The target is a VRR-NUC domain-containing protein, and the sequence used here may be a single domain of it.

Target sequence: MEEKRIEQKLVRMTSRLGGVALKFISPGCAGVPDRLVLMPGGKAAFVEVKAPGRKPRPLQIRRISQLRRLGFQVFVVDGTDQIEEVLQKIGGDA

The site spans a helical face carrying I61, R62, S65, R68 and R69, a strand running from V74 to V77, and nearby loop residues such as K55, P56, G71 and D78. The binder is a nanobody that meets this surface with all three CDR loops. Its residues are numbered sequentially along the chain, without an antibody numbering scheme.

Starting design: QVQLVETGGGLVQAGGSLRLSCAASGSISSIDEMGWFRQAPGKEREFVATIAWLDGSTYYADSVKGRFTISRDNGKNMVYLQMHSLKPEDTAIYYCAAIRLFGSSNIYNPDYWGQGTQVTVSS

In silico complex, binder last:
């Protein structure tokens, strides 16, 4: 399914809340999170999507840590049941 | 679940040194970073230092750079904070903290906390 279904739900639910989940690509900087989620009010977070029970690869973990140390919100999700909570944390109160 | 237990706090004179230890147990494979925060009387809890579980890279608050060193023991679930050139303003309860790979958002919002250990620096 699995990763693609989770990612598609993230994109769909983000759109329903008035935001956009852009595919994040950084040529020359490997391991960046899959999506940059932008929500109304200038709120943003990075989201890495994995298949259920799978962990990010080592390089992806290093990028996640790097971004978190800079103070940016970075979420890792491996289930569709996690997406609503993550979007609430990005956007604040519903 | 991850449990964190701090040891090594105490009373020390200004200019002195102290080493804090944090033992981690439980679901430690889920950890992204472990580190230290501190809370002085009447102040907000503040970040001190972290060490990444994967590659051992470190990150420090500006106020402690060059004086404190965070490290971990290979093959053991121990994290250490070596403190040198201690000042009265370093007096605080020091908390061990852990950030999960999943569910955590940034370095300033750890998922797990220890009970804290008191460090008192006298002039």
């Amino acid at each position: 399914m699995e990763e693609k279904r989770i990612e598609q739900k993230l994109v769909r639910m983000t759109s329903r809340l008035g935001g956009v989940a852009l595919k994040f690509i950084s040529p020359g900087c490997a391991g960046v999170p899959d999506r940059l989620v932008l929500m109304p009010g200038g709120k943003a977070a990075f989201v890495e999507v994995k298949a259920p029970g799978r962990k990010p690869r080592p390089l992806q973990i290093r990028r996640i840590s790097q971004l978190r140390r800079l103070g940016f919100q970075v979420f890792v999700v491996d289930g569709t049941d996690q997406i609503e909570e993550v979007l609430q944390k990005i956007g604040g109160d519903a | 679940q991850v449990q964190l237990v701090e040891t090594g706090g105490g009373l020390v004179q200004a200019g002195g040194s102290l080493r804090l230890s944090c033992a981690a147990s439980g679901s430690i494979s889920s950890i992204d970073e472990m580190g230290w925060f501190r809370q002085a009387p009447g102040k907000e809890r503040e970040f001190v230092a972290t060490i990444a579980w994967l590659d051992g890279s470190t990150y420090y608050a500006d106020s402690v750079k060059g004086r404190f060193t965070i490290s971990r023991d290979n093959g053991k679930n121990m994290v250490y904070l070596q403190m040198h050139s201690l000042k009265p303003e370093d007096t605080a309860i020091y908390y061990c903290a852990a950030i999960r790979l999943f569910g955590s958002s940034n370095i300033y919002n750890p998922d797990y906390w220890g009970q804290g250990t008191q460090v008192t620096v006298s002039s």

Nothing here is measured: a computational model predicts each interface and judges how binding changes. Each mutant is compared with the reference, the best design so far, which at first is the starting design. Edits always name binder residues.

What does F102Y, in CDR3, do to the starting design?

Prediction: The mutant binds worse. The original phenylalanine rests against target K55, P56, V76 and D78. Tyrosine adds only a hydroxyl, yet the model cannot place this mutant reliably, so there are no new contacts to explain the loss. F102 stays.

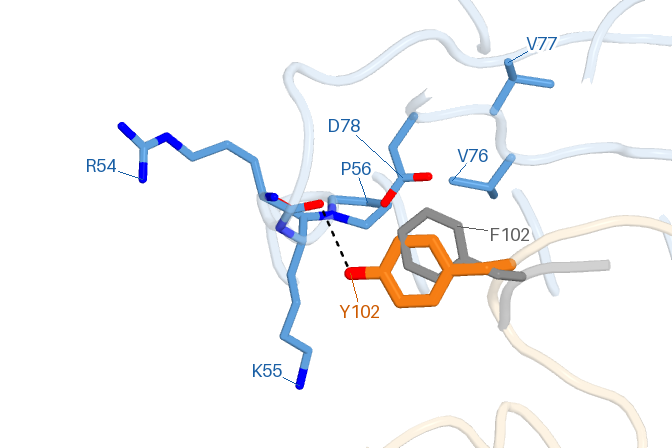
F102Y beside target K55, P56, V76 and D78, with the old side chain gray, the new one orange and the target's residues blue. These views use one predicted model apiece and draw its polar contacts as dashes; the text counts only contacts that most of the models share.

What happens when G103L gives the next CDR3 position a side chain?

Prediction: Affinity increases. Glycine only grazes target K89, whereas leucine lies against target Q82 and makes backbone hydrogen bonds to V76 and K89. Binder F102 also reaches target V77, although binder R100 now sits near the like-charged K89. Leucine probably both adds buried surface and steadies a flexible loop along the target strand. G103L joins the reference.

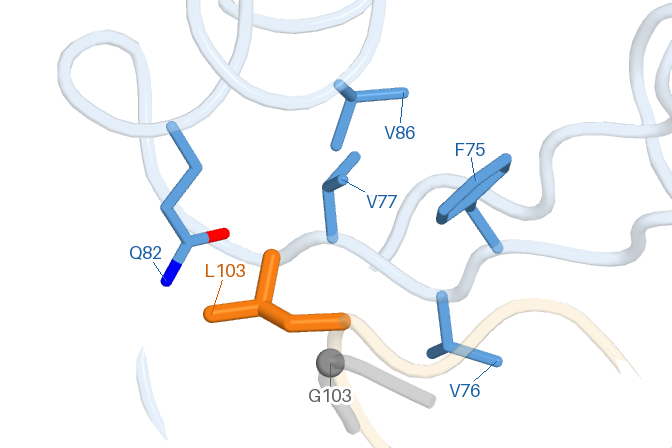
G103L with target F75, V76, V77, Q82 and V86.

How does D32N, which removes a negative charge from CDR1, fare?

Prediction: It comes out ahead. Aspartate has a hydrogen bond to target S65 and a salt bridge to R68. Asparagine hydrogen-bonds to both, and binder E33 gains a bond to S65. A neutral amide may be cheaper to strip of water while still satisfying these partners. D32N is carried forward.

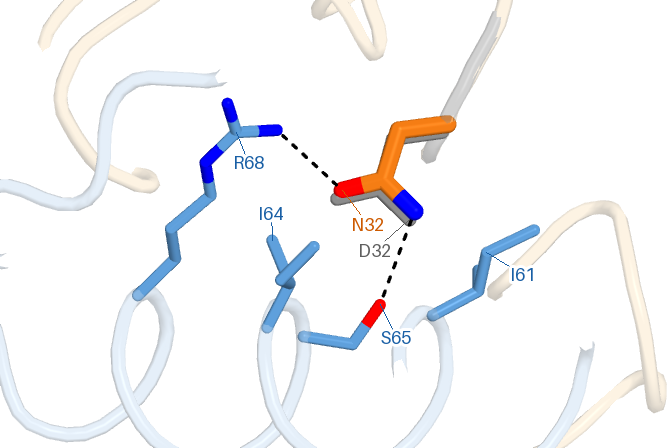
D32N with target I61, I64, S65 and R68.

What comes of I107M, which swaps a branched CDR3 side chain for a linear one?

Prediction: Affinity decreases. Isoleucine leans on target R68 and R69. Methionine keeps the backbone bond to R68, but its side chain touches only R69. Binder N32 also loses its hydrogen bond to R68, and binder N106 its bond to the backbone of target G71. The flexible chain may support these neighbors less well.

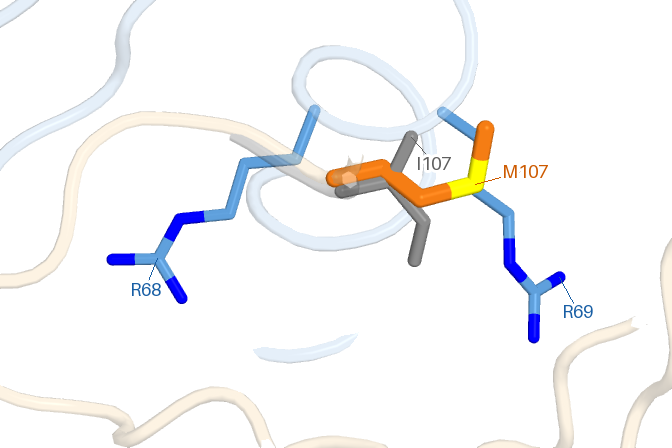
I107M beside target R68 and R69.

Does the larger ring of Y59W make a difference in CDR2?

Prediction: Binding is about the same. Both rings lie against target R69, and tryptophan adds a hydrogen bond to its backbone, as does binder Y108. Meanwhile, binder N32 and I107 lose bonds to target R68, and binder E33 loses its close fit against R69. Gains and losses seem to cancel, and the reference keeps Y59.

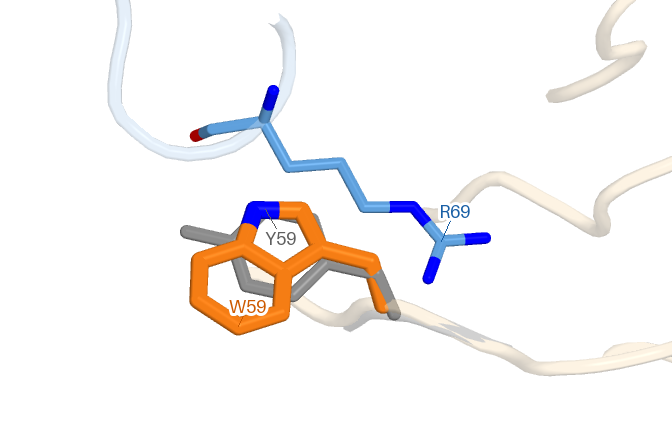
Y59W beside target R69.

How does F102Y behave now that the reference carries L103 and N32?

Prediction: This mutant falls behind the reference. Tyrosine hydrogen-bonds to the backbone of target R54 and K55 and still touches K55, V76 and D78, but it gives up phenylalanine's contacts with P56 and V77. The polar bonds apparently do not repay the lost nonpolar fit.

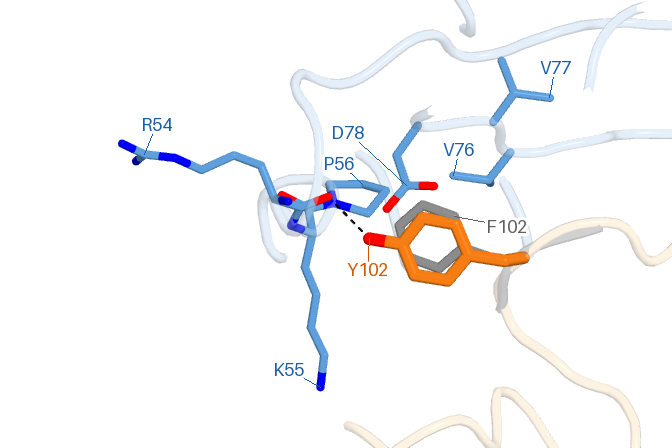
F102Y among target R54, K55, P56, V76, V77 and D78.

What if R100Y and L101P are made together in CDR3?

Prediction: The mutant binds far worse. In the reference, both positions make backbone hydrogen bonds to target R68, and L101 nestles against target P56 and I61. The mutant has no dependable modelled pose. Proline restricts the backbone and could distort the loop, but its effect cannot be separated from that of R100Y.

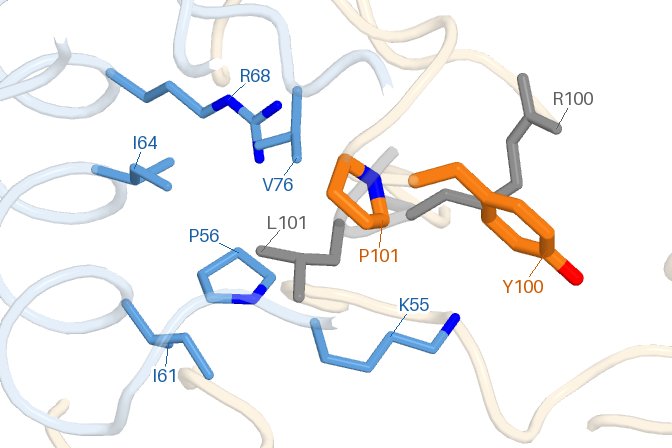
R100Y and L101P with target K55, P56, I61, R68 and V76.

What follows from replacing two tyrosines, with Y59V in CDR2 and Y108Q in CDR3?

Prediction: Affinity goes down. Valine still touches target R69, but glutamine finds no lasting partner where Y108 rests on target G71. Broad rings may cover this edge of the site better, though either edit could account for the decline.

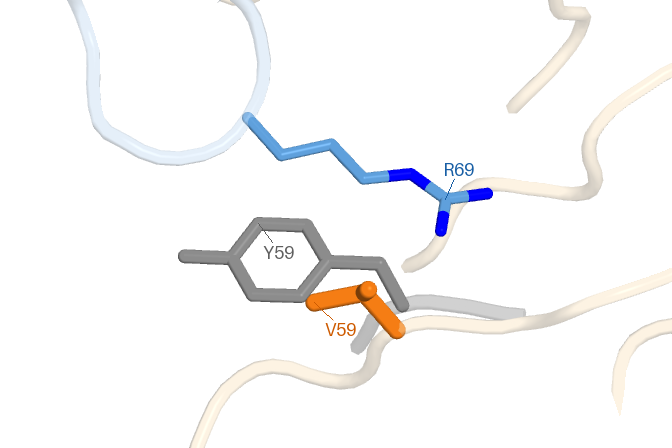
Y59V beside target R69.

How does the interface take the bulk of I107W in CDR3?

Prediction: Affinity is essentially unchanged. Tryptophan keeps the backbone bond to target R68 but loses isoleucine's side-chain contacts with R68 and R69. Binder I99 and T50 now touch those arginines, and binder Y108 bonds to the R69 backbone. Against that, binder S29, N32 and F102 lose links to target K55, R68 and P56, respectively. The interface seems to rearrange without net benefit, so I107 stays.

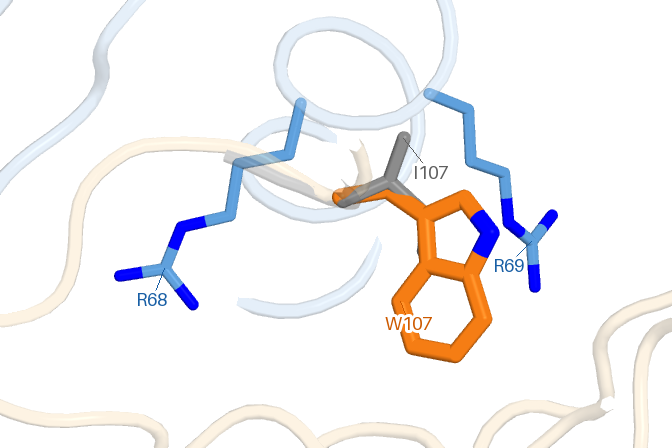
I107W beside target R68 and R69.

What does F102L, an aliphatic side chain in place of the ring, do?

Prediction: It binds worse. Leucine keeps target V76 and D78 but no longer reaches K55, P56 or V77. Being hydrophobic is apparently not enough here, and the flat ring may be needed to span the gap between the target's loop and strand.

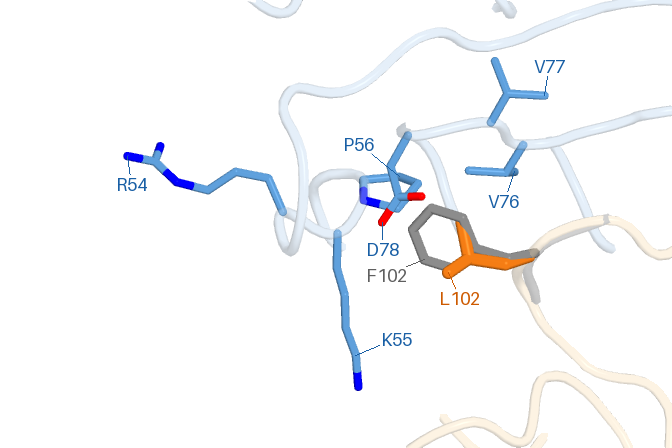
F102L among target R54, K55, P56, V76, V77 and D78.

What is the effect of adding a negative charge to CDR3 with S105D?

Prediction: The mutant comes out behind. Like serine, aspartate makes backbone bonds to target R68 and V74 and sits against Q73 and F75. Elsewhere, binder N32 loses its bond to R68 and binder E33 its close fit against target R69. The local contacts do not explain the result, though a charge with no salt-bridge partner may be costly.

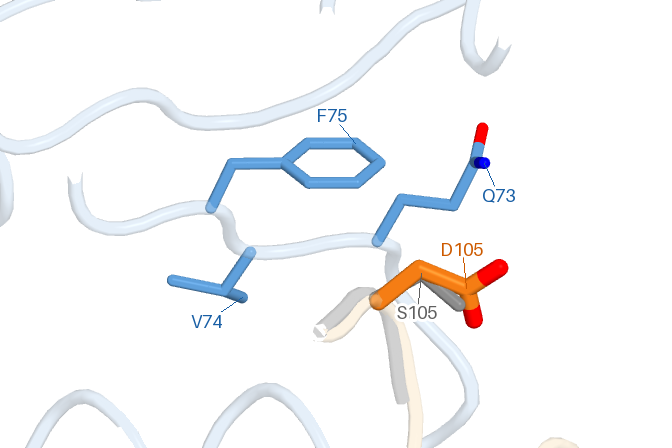
S105D with target Q73, V74 and F75.

And if the negative charge goes to another CDR3 position, as F102E?

Prediction: Affinity decreases sharply. Of phenylalanine's partners, glutamate keeps only target V76, and binder S29 loses its backbone bond to target K55. No salt bridge forms with that lysine. The edit probably both empties the ring's space and puts a carboxylate uncomfortably near target D78.

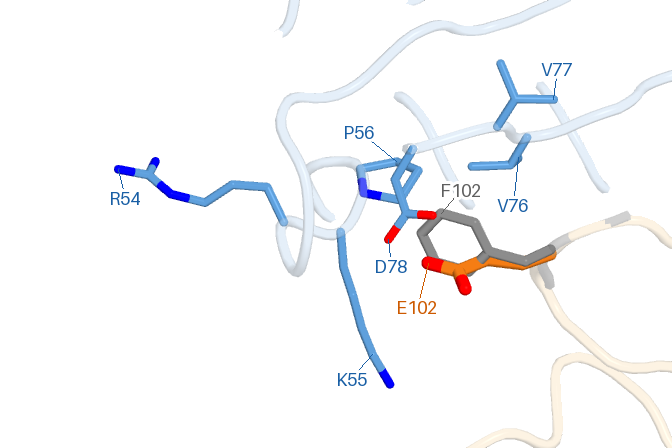
F102E among target R54, K55, P56, V76, V77 and D78.

How do F102W and S105N, which enlarge two CDR3 side chains, fare as a pair?

Prediction: The mutant binds worse. Tryptophan retains phenylalanine's partners and adds target K50 and R54, while asparagine adds a hydrogen bond to target Q73. However, binder S29 and S104 lose backbone bonds to target K55 and R68. The extra bulk may displace the loops, but neither edit can be singled out.

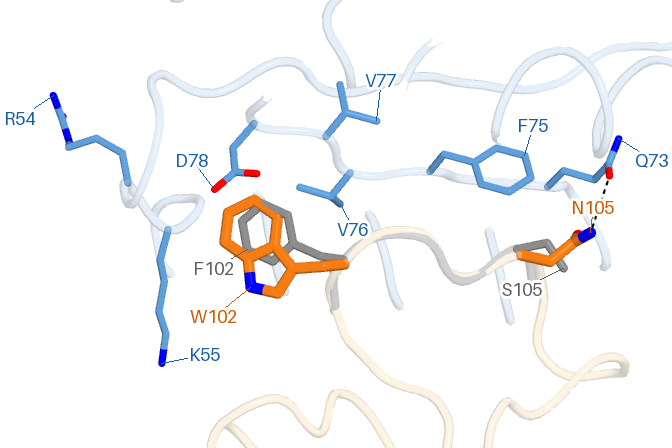
F102W and S105N with target R54, K55, Q73, F75, V76 and D78.

Where does L103Y, in CDR3, leave the design?

Prediction: It ends up behind the reference. Tyrosine preserves leucine's backbone bonds to target V76 and K89 and its contact with Q82, and it adds hydrogen bonds to D78 and Q82. The contacts alone do not account for the loss. Such bonds may merely replace bonds to water.

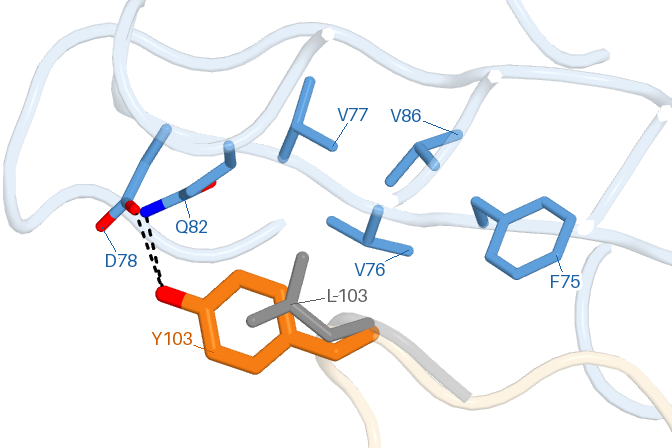
L103Y with target F75, V76, V77, D78, Q82 and V86.

What happens with Y59K in CDR2 combined with N106L in CDR3?

Prediction: Affinity falls steeply. In the reference, Y59 lies against target R69, while N106 touches target R68 and G71 and hydrogen-bonds to the G71 backbone. The model finds no reliable placement for the mutant. Lysine could repel R69, and leucine's side chain cannot hydrogen-bond, so either edit may be responsible.

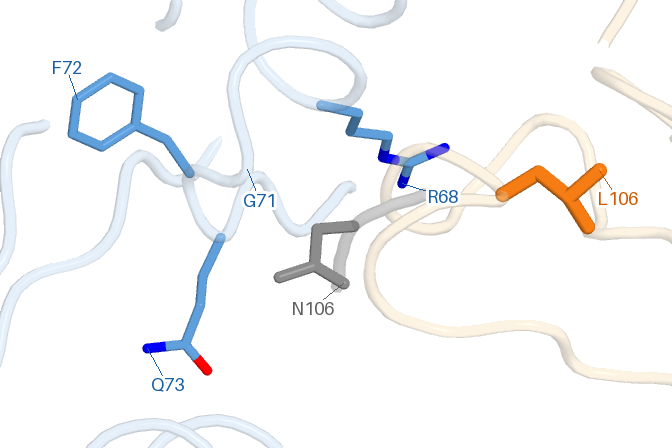
N106L, overlaid on the reference's pose, with target R68, G71, F72 and Q73.

What does F102I, with a side chain that branches next to the backbone, do in CDR3?

Prediction: It binds far worse. Phenylalanine touches target K55, P56, V76, V77 and D78, but isoleucine reaches only V76. Next door, binder L103 loses its backbone hydrogen bond to target K89. As with glutamate, keeping just one of the ring's partners goes with a large loss, which suggests that reach and shape matter here even for a nonpolar residue.

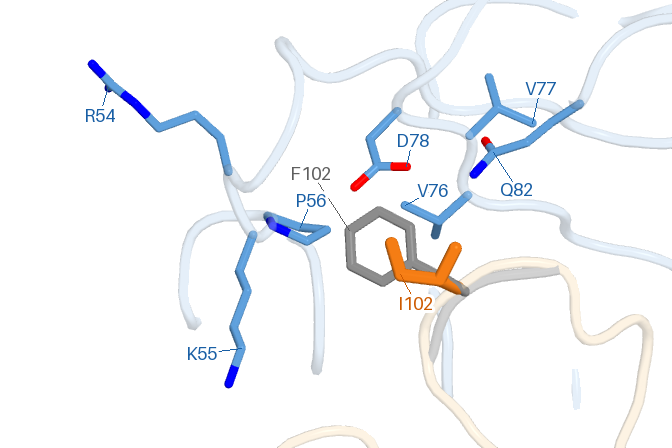
F102I among target R54, K55, P56, V76, V77, D78 and Q82.

What about T58E in CDR2 together with I107V in CDR3?

Prediction: The mutant binds better. Binder position 58 only brushes target R69, before and after. Valine keeps the side-chain contacts with target R68 and R69 but drops the backbone bond to R68, while binder Y108 gains a bond to the R69 backbone. A smaller branched residue may let the loop settle, or glutamate may attract the arginines from a distance. The credit cannot be divided, and both edits enter the reference.

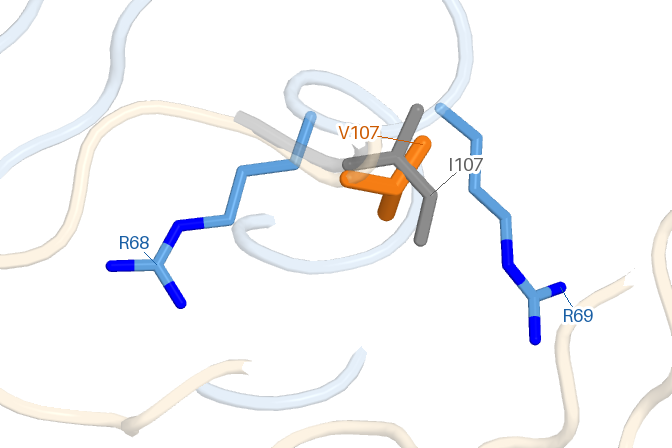
I107V beside target R68 and R69.

How does the design respond to N32D in CDR1 plus N106D in CDR3?

Prediction: It comes out far behind. The reference's N32 hydrogen-bonds to target S65 and R68, and its N106 to the backbone of target G71. The mutant's pose is too uncertain to read. N32D undoes an earlier gain, and a charged aspartate at 106 could not donate a side-chain bond to a backbone carbonyl, so both may contribute.

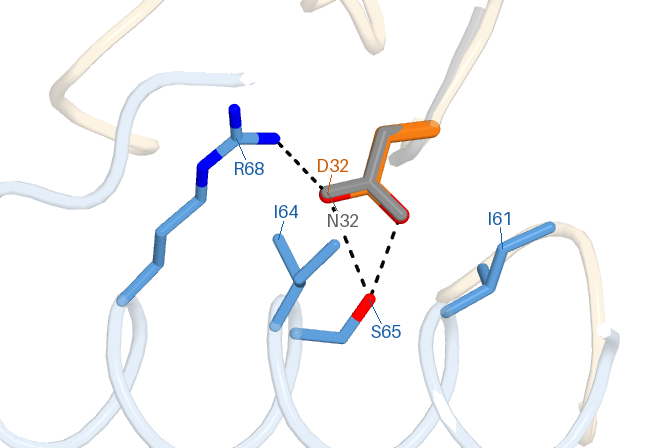
N32D with target I61, I64, S65 and R68.

What results from I51K in CDR2 paired with L103V in CDR3?

Prediction: Affinity decreases. Binder position 51 hardly meets target R69 with either side chain. Valine keeps leucine's contacts and adds target E85, and binder L101 gains target K55. Yet binder S29, N32 and E33 lose hydrogen bonds to target K55, R68 and S65, respectively. A loosened CDR1 may explain the decline, but it cannot be assigned to one edit.

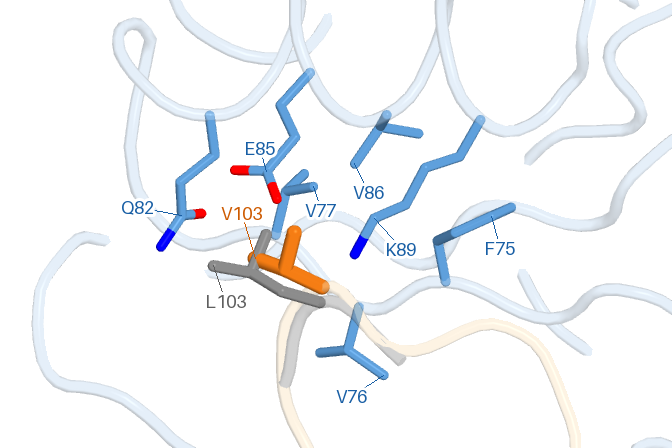
L103V with target F75, V76, V77, Q82, E85 and K89.

The best design overall carries D32N, T58E, G103L and I107V. It is predicted to bind far better than the starting design, and its interface is modelled with confidence.

Final design: QVQLVETGGGLVQAGGSLRLSCAASGSISSINEMGWFRQAPGKEREFVATIAWLDGSEYYADSVKGRFTISRDNGKNMVYLQMHSLKPEDTAIYYCAAIRLFLSSNVYNPDYWGQGTQVTVSS

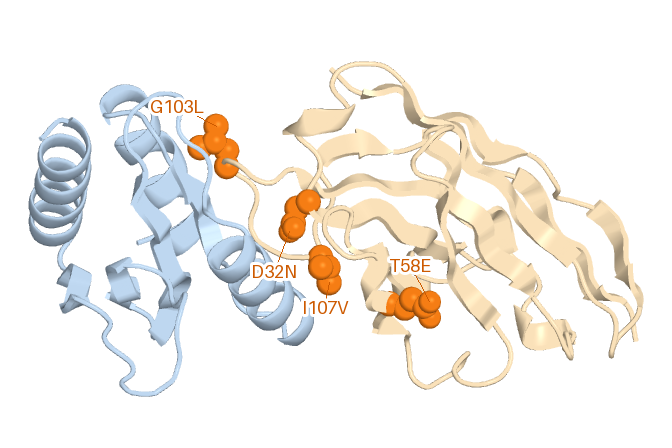
The whole final complex, with the target pale blue, the binder pale orange and the side chains that differ from the start as orange spheres.

What, then, does this target want from a binder? The predictions favor a CDR3 that follows the target strand, with backbone bonds from binder 103 to V76 and from binder 105 to V74, while also holding target R68. At binder 102 they favor phenylalanine, spanning target K55, P56, V76, V77 and D78. Every replacement made alone there comes out behind, glutamate and isoleucine most of all. At 103, leucine is preferred to glycine or tyrosine.

On the helical face, the predictions favor neutral asparagine at binder 32 for target S65 and R68. The untested binder residues E33 and D55 supply modelled salt bridges to target R69 and R62. An aromatic ring suits binder 59, and the best design pairs valine at 107 with glutamate at 58. L101, N106 and Y108 are worth keeping, though each is changed only alongside another edit.

The predictions argue against adding acids simply because the site is rich in arginine and lysine, since negative charges at binder 32, 102 and 105 all fare worse than the neutral residues kept there. They also argue against trading a close nonpolar fit for extra bulk or hydrogen bonds, especially when CDR1 loses its hold on the target in the exchange.